# Shaping a nanobody against the bacterial tautomerase PptA

Target, PptA: MPHVDIKCFPRELTDEQKTALAADITEVLIRHLNSKESAVSVALTQVEPDAWQAVWDSEIAPQMAQLIKQPGYSM

Starting nanobody: QVQLQESGGGLVQAGGSLRLSCAASGSTSRFDYTGWYRQAPGKLRELVAAIHGNGPTMYADSVKGRFTISRDNAKNTVYLQMNSLKAEDTAVYYCNAWLKIRGTWYEYWGQGTQVTVSS

Predicted starting complex, target first:
């Protein structure tokens, strides 16, 4: 039952762009995690630039060693 | 019409310094985020440094300790002080800024300025 929560700066995305993004992520999870398509959920959360510090402090920095892909930046 | 105008790029020897400037025109407000990105030939554009409207800064690991981002609110200008330059810093440097106007976010990019570091 994979769930993906994408956090990014605000940007204008069409429904087609969102659908394509979700399809690509779903395909990656099917391939690597042996997930069924129906078991995957993908959320897209837009985060204001001034609020990114909270994402860093709560979700990135505390688990840096456990991330399977680490950021090339620090705050 | 908001526009970002980059300056300060050029050719410099390894170990040298440059200061890049990003001046904003057409804005009546301080940006909520201003950042420097760079792109070398054949590579993806990457974050170098950024400064948020409320003060916090970001640095790419590859430049931390060598580069300093700062802001002069009176001039509506963001600077990138680049010290101890390396050949690997050779790239086009782009200014990026975000501004929220009446609940809507707007993103702006400059045209880029070339930085070339020779050995």
């Amino acid at each position: 039952m994979p769930h993906v929560d994408i956090k990014c700066f605000p940007r204008e995305l069409t429904d087609e762009q969102k659908t394509a993004l979700a399809a690509d992520i779903t395909e990656v999870l099917i391939r690597h995690l042996n997930s069924k398509e129906s078991a995957v959920s993908v959320a897209l959360t837009q985060v204001e630039p001034d609020a990114w510090q909270a994402v860093w402090d709560s979700e990135i920095a505390p688990q840096m060693a456990q991330l399977i892909k680490q950021p090339g930046y620090s705050m | 019409q908001v526009q970002l105008q980059e300056s300060g790029g050029g050719l410099v020897q390894a170990g040298g310094s440059l200061r890049l400037s990003c001046a904003a025109s057409g804005s009546t407000s301080r940006f909520d985020y201003t950042g420097w990105y760079r792109q070398a030939p054949g590579k993806l554009r990457e974050l170098v440094a950024a400064i948020h409207g409320n003060g916090p800064t970001m640095y790419a690991d590859s430049v931390k300790g060598r580069f300093t981002i700062s802001r002069d609110n009176a001039k509506n200008t963001v600077y990138l002080q680049m010290n101890s330059l390396k050949a690997e810093d050779t790239a086009v440097y782009y200014c990026n800024a975000w501004l929220k106007i009446r609940g809507t976010w707007y993103e702006y990019w400059g045209q880029g300025t070339q930085v070339t570091v020779s050995s």

The site on PptA combines loop residues F9, P10, E12, E48 and P71 to M75 with helix residues P49, D50 and W52. It thus presents aromatic and proline rings alongside three acidic side chains. Both chains are numbered sequentially, without an antibody numbering scheme.

Every structure and binding outcome here is computed rather than measured. Each step mutates the current lead, the best design so far, beginning with a nanobody that cannot be placed reliably on PptA.

## 1. Y59Q and W98L

Predicted affinity after Y59Q in CDR2 and W98L in CDR3 is improved. A defined complex emerges, with Q59 making a backbone-to-backbone hydrogen bond to target S74 and L98 resting against target F9. Leucine may fit beside that ring more easily than bulky tryptophan, though the two mutations' effects cannot be separated. Both are carried forward.

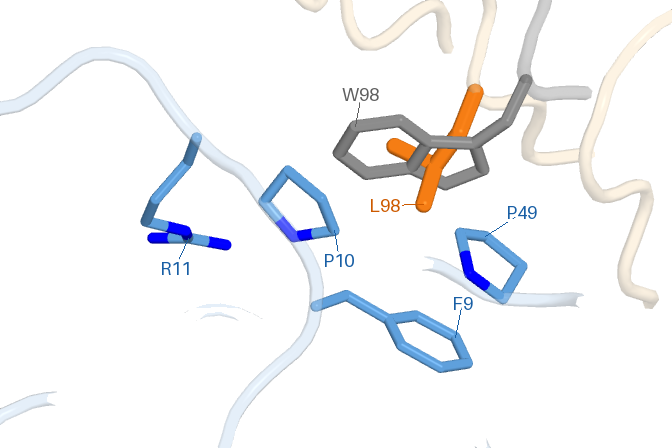
W98L near target F9, P10 and P49, with the old side chain gray, the new one orange and target residues blue. These views use one predicted model apiece and draw its polar contacts as dashes; the description keeps to bonds found in a majority of the models.

## 2. Y33L and N54I

In the presence of Y33L in CDR1 and N54I in CDR2, modelled binding appears greatly diminished. In the current lead, Y33 lies against target F9 and P49, while N54 touches and hydrogen-bonds to target D50. The variant has no dependable placement. Losing an aromatic ring, putting a greasy side chain beside an acid, or both could be responsible. Neither mutation is kept.

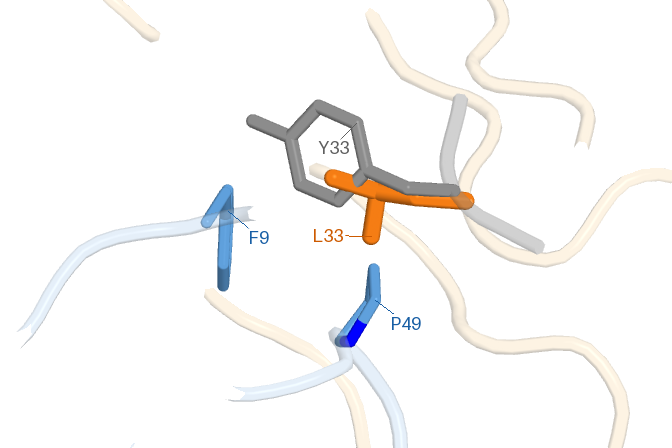
Y33L beside target F9 and P49.

## 3. P56G and T104R

With P56G in CDR2 and T104R in CDR3, predicted binding improves. T104 already touches target E12, and arginine adds a salt bridge to that contact. P56 only grazes target Q53, and glycine makes no lasting contact. Elsewhere, binder D32 no longer sits near the like charge of target D50, although binder M58 loses contact with target W52. Better charge pairing plausibly contributes, and both mutations join the current lead.

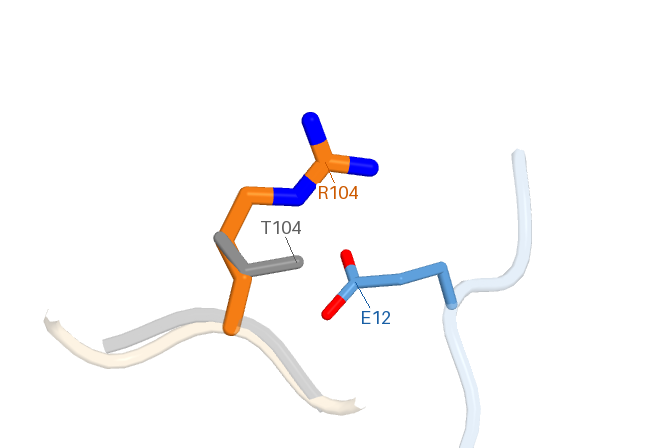
T104R beside target E12.

## 4. G53K and M58V

The CDR2 pair G53K and M58V is flagged as probably far looser than the current lead in the prediction. Before mutation, the G53 backbone hydrogen-bonds to target D50, and M58 lies against target Y73 and M75. Afterwards, no reliable complex forms. Lysine might crowd the loop despite its attractive charge, and valine may lack methionine's reach. Both are discarded.

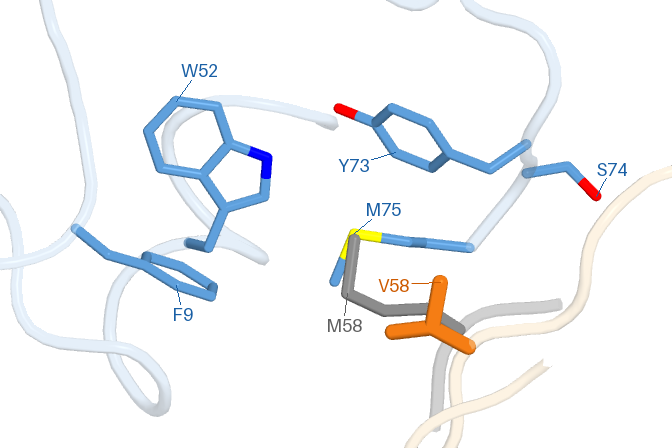
M58V among target F9, W52, Y73 and M75.

## 5. Y33S and G53A

In silico, Y33S and G53A should sharply lower predicted affinity. Serine removes the ring that meets target F9 and P49, while alanine adds a methyl group where the binder backbone bonds to target D50. Either could disturb the fit, but the variant's position is too uncertain to read new contacts. The current lead stands.

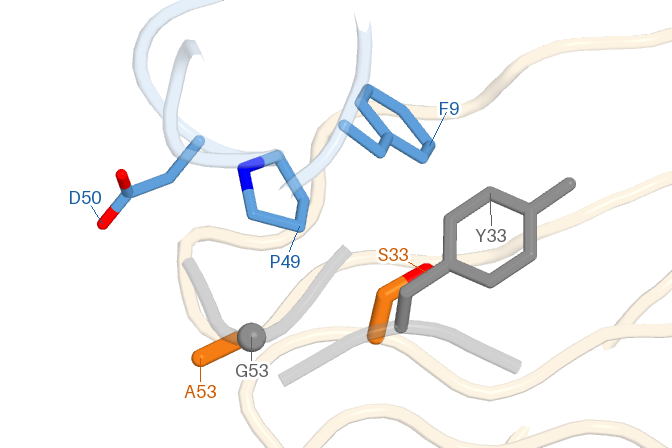
Y33S and G53A with target F9, P49 and D50.

## 6. K100R and W105Y

If K100R and W105Y are engineered into CDR3, PptA is expected to find the binder a looser partner. Arginine preserves lysine's salt bridge to target E48. W105 spans target P10, E48 and P49 and makes a backbone hydrogen bond to target E12. Tyrosine retains only the P10 packing, while adding a hydrogen bond to E48. The smaller ring's reduced coverage is a likely cost, and neither mutation is retained.

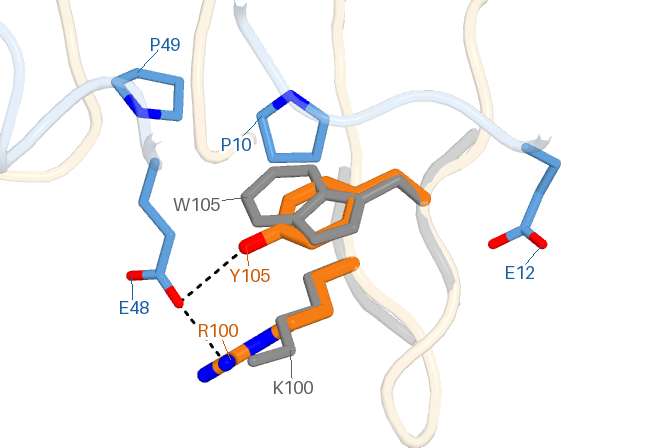
W105Y and K100R with target P10, E12, E48 and P49.

## 7. N54H and R104N

Computed affinity after N54H and R104N is reduced. Histidine keeps the contacts with target D50 and adds a hydrogen bond. N104, however, loses both packing and salt bridge to target E12, and binder W105 loses its backbone bond to the same residue. New contacts from binder M58 to target F9 and binder K64 to target S74 apparently do not compensate. The pair is dropped.

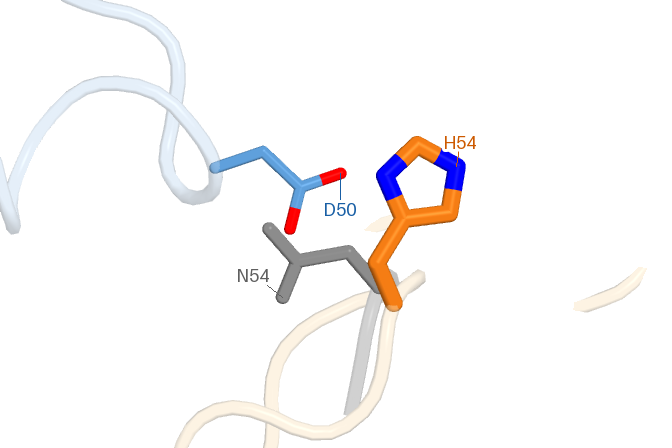
N54H beside target D50.

## 8. W105G and E107D

In the presence of W105G and E107D in CDR3, predicted binding appears severely diminished. The nanobody no longer settles into a trustworthy pose. E107 has no stable target contact to lose, whereas glycine removes the whole ring system covering target P10, E48 and P49 and may loosen the loop. W105G is therefore the likelier cause, though it is not tested alone. Neither is kept.

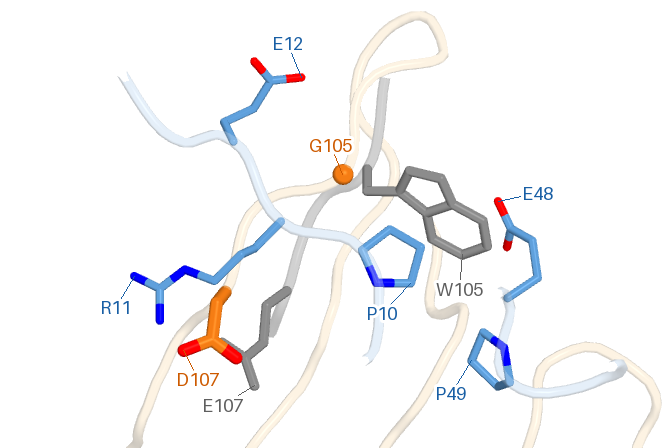
W105G and E107D with target P10, E12, E48 and P49.

## 9. T28S and H52L

With T28S in CDR1 and H52L in CDR2, modelled binding improves. Position 28 has no persistent target contact in either form. Leucine gives up histidine's hydrogen bond to the backbone of target P49 but still rests on that proline, and binder M58 regains target W52. A better nonpolar fit may outweigh the lost bond. Both mutations enter the current lead.

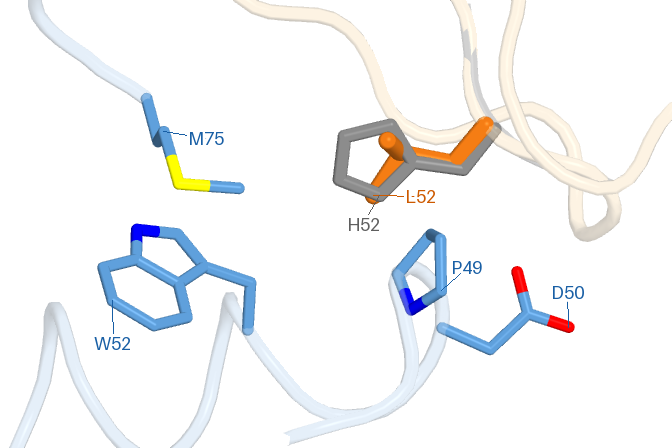
H52L near target P49, D50, W52 and M75.

## 10. L52P and T57N

The prediction flags L52P and T57N, both in CDR2, as probably looser than the current lead. Position 52 still touches target P49, and position 57 still only brushes target S74 and M75. The losses lie nearby: binder G53 loses its backbone bond to target D50, binder N54 its packing there, and binder M58 its contact with target W52. Binder D61 does gain target Y73. Proline's constrained backbone may reshape the loop, and the pair is set aside.

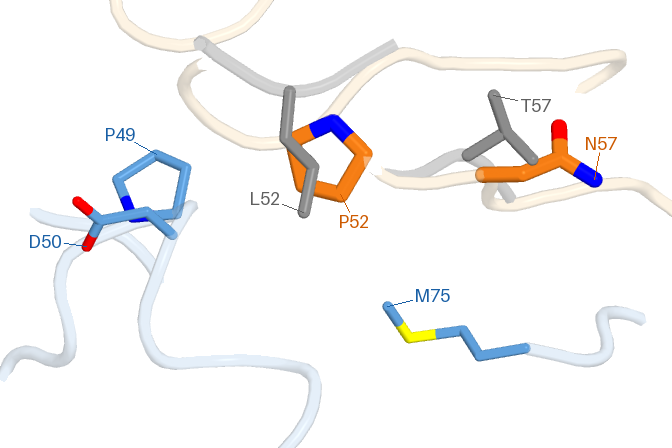
L52P and T57N with target P49, D50 and M75.

## 11. L52G and L98S

In silico, L52G and L98S are expected to lower affinity greatly. In the current lead, L52 covers target P49 and L98 covers target F9. Glycine and small, polar serine offer little replacement surface, which may explain why no convincing complex is found. Both leucines stay.

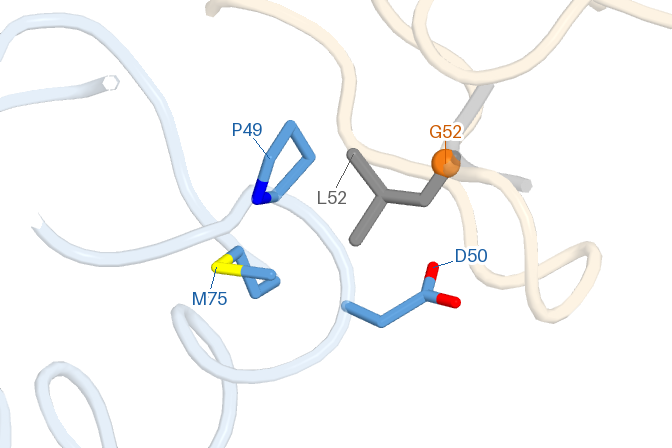
L52G, laid onto the earlier design's pose, near target P49, D50 and M75.

## 12. Y33I and R104D

If Y33I and R104D are introduced, PptA is predicted to find the binder a much looser partner. Isoleucine still reaches target F9 and P49, as tyrosine does. Aspartate replaces the salt bridge to target E12 with a close pair of negative charges, a plausible penalty. Binder M58 and L98 also lose target W52 and F9 respectively, although binder D32 gains target P49 and binder D61 gains target Y73. Neither mutation advances.

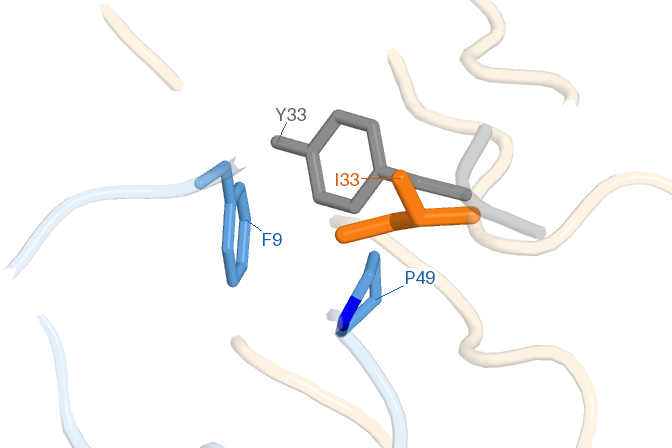
Y33I beside target F9 and P49.

## 13. I101L and W105Y

Predicted affinity after I101L and W105Y in CDR3 is reduced. Neither residue at position 101 engages the target consistently. This time Y105 preserves the contacts with target P10 and P49 and the backbone bond to target E12, but loses target E48. Tyrosine again looks like an incomplete substitute, and the current lead is unchanged.

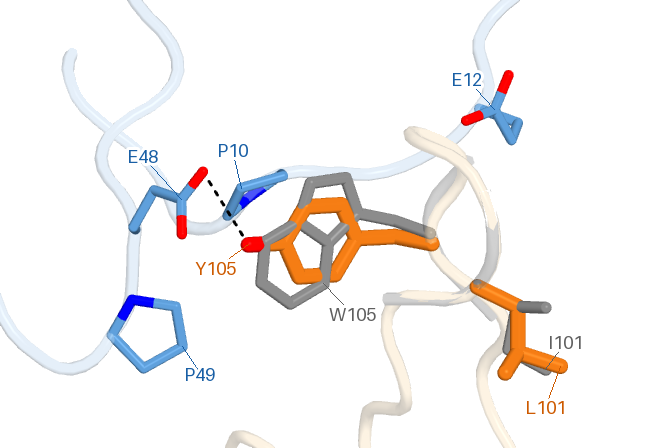
W105Y and I101L with target P10, E12, E48 and P49.

## 14. Q59Y and W105Y

In the presence of Q59Y and W105Y, computed binding appears diminished. Restoring tyrosine at 59 preserves the backbone bond to target S74, and binder K64 adds a hydrogen bond to that serine. Y105 reaches target P10, E48 and P49 but lacks the backbone bond to target E12. W105Y has now accompanied a decline with three different partners, which implicates it without isolating it. Both mutations are left behind.

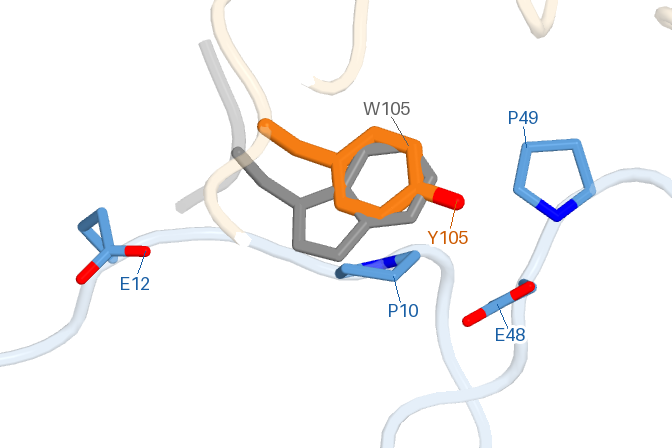
W105Y among target P10, E12, E48 and P49.

## 15. L52I and G53S

With L52I and G53S, predicted binding weakens. Isoleucine keeps the contact with target P49 and also touches target D50. Serine hydrogen-bonds to D50, but the backbone bond made by glycine disappears. The contacts alone do not explain the decline; branching near the backbone or losing glycine might strain CDR2. Neither is adopted.

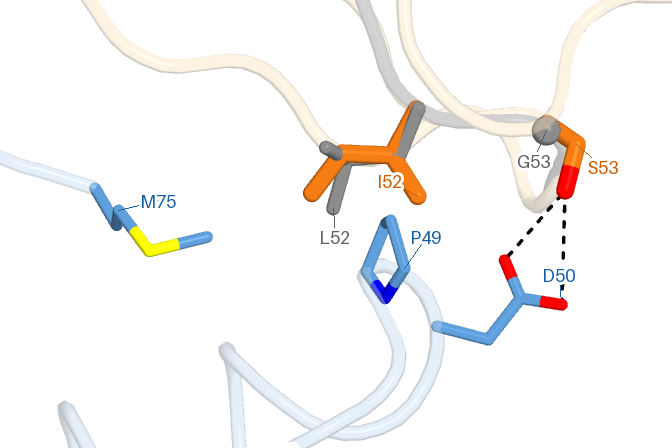
L52I and G53S with target P49, D50 and M75.

## 16. Q59L and R104K

Q59L and R104K are flagged as probably indistinguishable from the current lead in predicted binding. Leucine maintains the bond to target S74, which involves only backbone atoms. Lysine remains positive and touches target E12, though without arginine's salt bridge, while binder K64 gains a hydrogen bond to target S74. The mutations may each be tolerated or may offset one another. The current lead is retained.

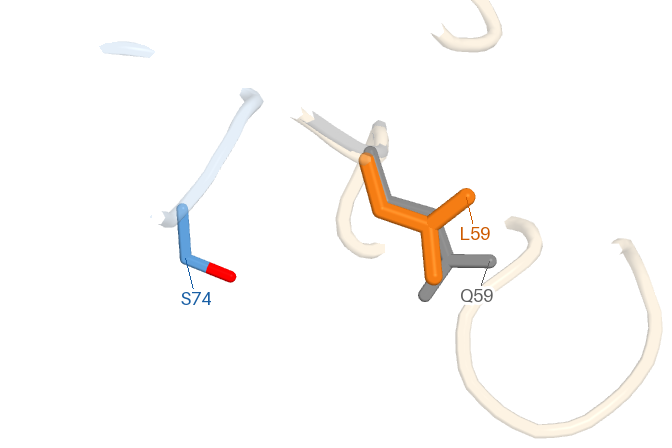
Q59L beside target S74.

## The final design

The best design comes from step 9 and carries T28S, H52L, P56G, Y59Q, W98L and T104R. It is predicted to bind far better than the start, with moderate confidence in the modelled interface.

Final nanobody: QVQLQESGGGLVQAGGSLRLSCAASGSSSRFDYTGWYRQAPGKLRELVAAILGNGGTMQADSVKGRFTISRDNAKNTVYLQMNSLKAEDTAVYYCNALLKIRGRWYEYWGQGTQVTVSS

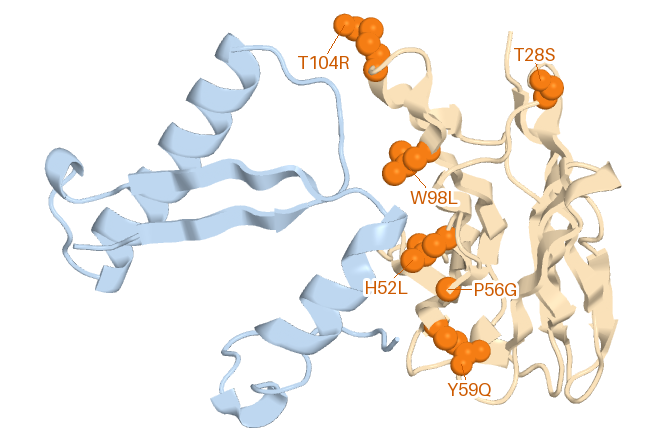
The final complex, with PptA pale blue, the nanobody pale orange and side chains that differ from the start as orange spheres.

## What PptA wants from a binder

The predictions favor nonpolar cover for the target's rings: binder Y33 on target F9 and P49, L98 on F9, L52 on P49, and the broad W105 across P10, E48 and P49. The binder's long M58 reaches target W52 and M75, and its framework L47 meets target Y73.

They also favor positive side chains at binder positions 100 and 104, facing target E48 and E12. Backbone hydrogen bonds extend the interface, from binder G53 and N54 to target D50, Q59 to S74, D61 to G72 and W105 to E12. The bond at position 59 survives with glutamine, tyrosine or leucine.

Because mutations come in pairs, individual preferences remain inferences. On that basis, the predictions argue against replacing binder G53, shrinking Y33 or W105, putting proline or glycine at 52, stripping nonpolar bulk from 58 or 98, and neutralizing or reversing the charge at 104.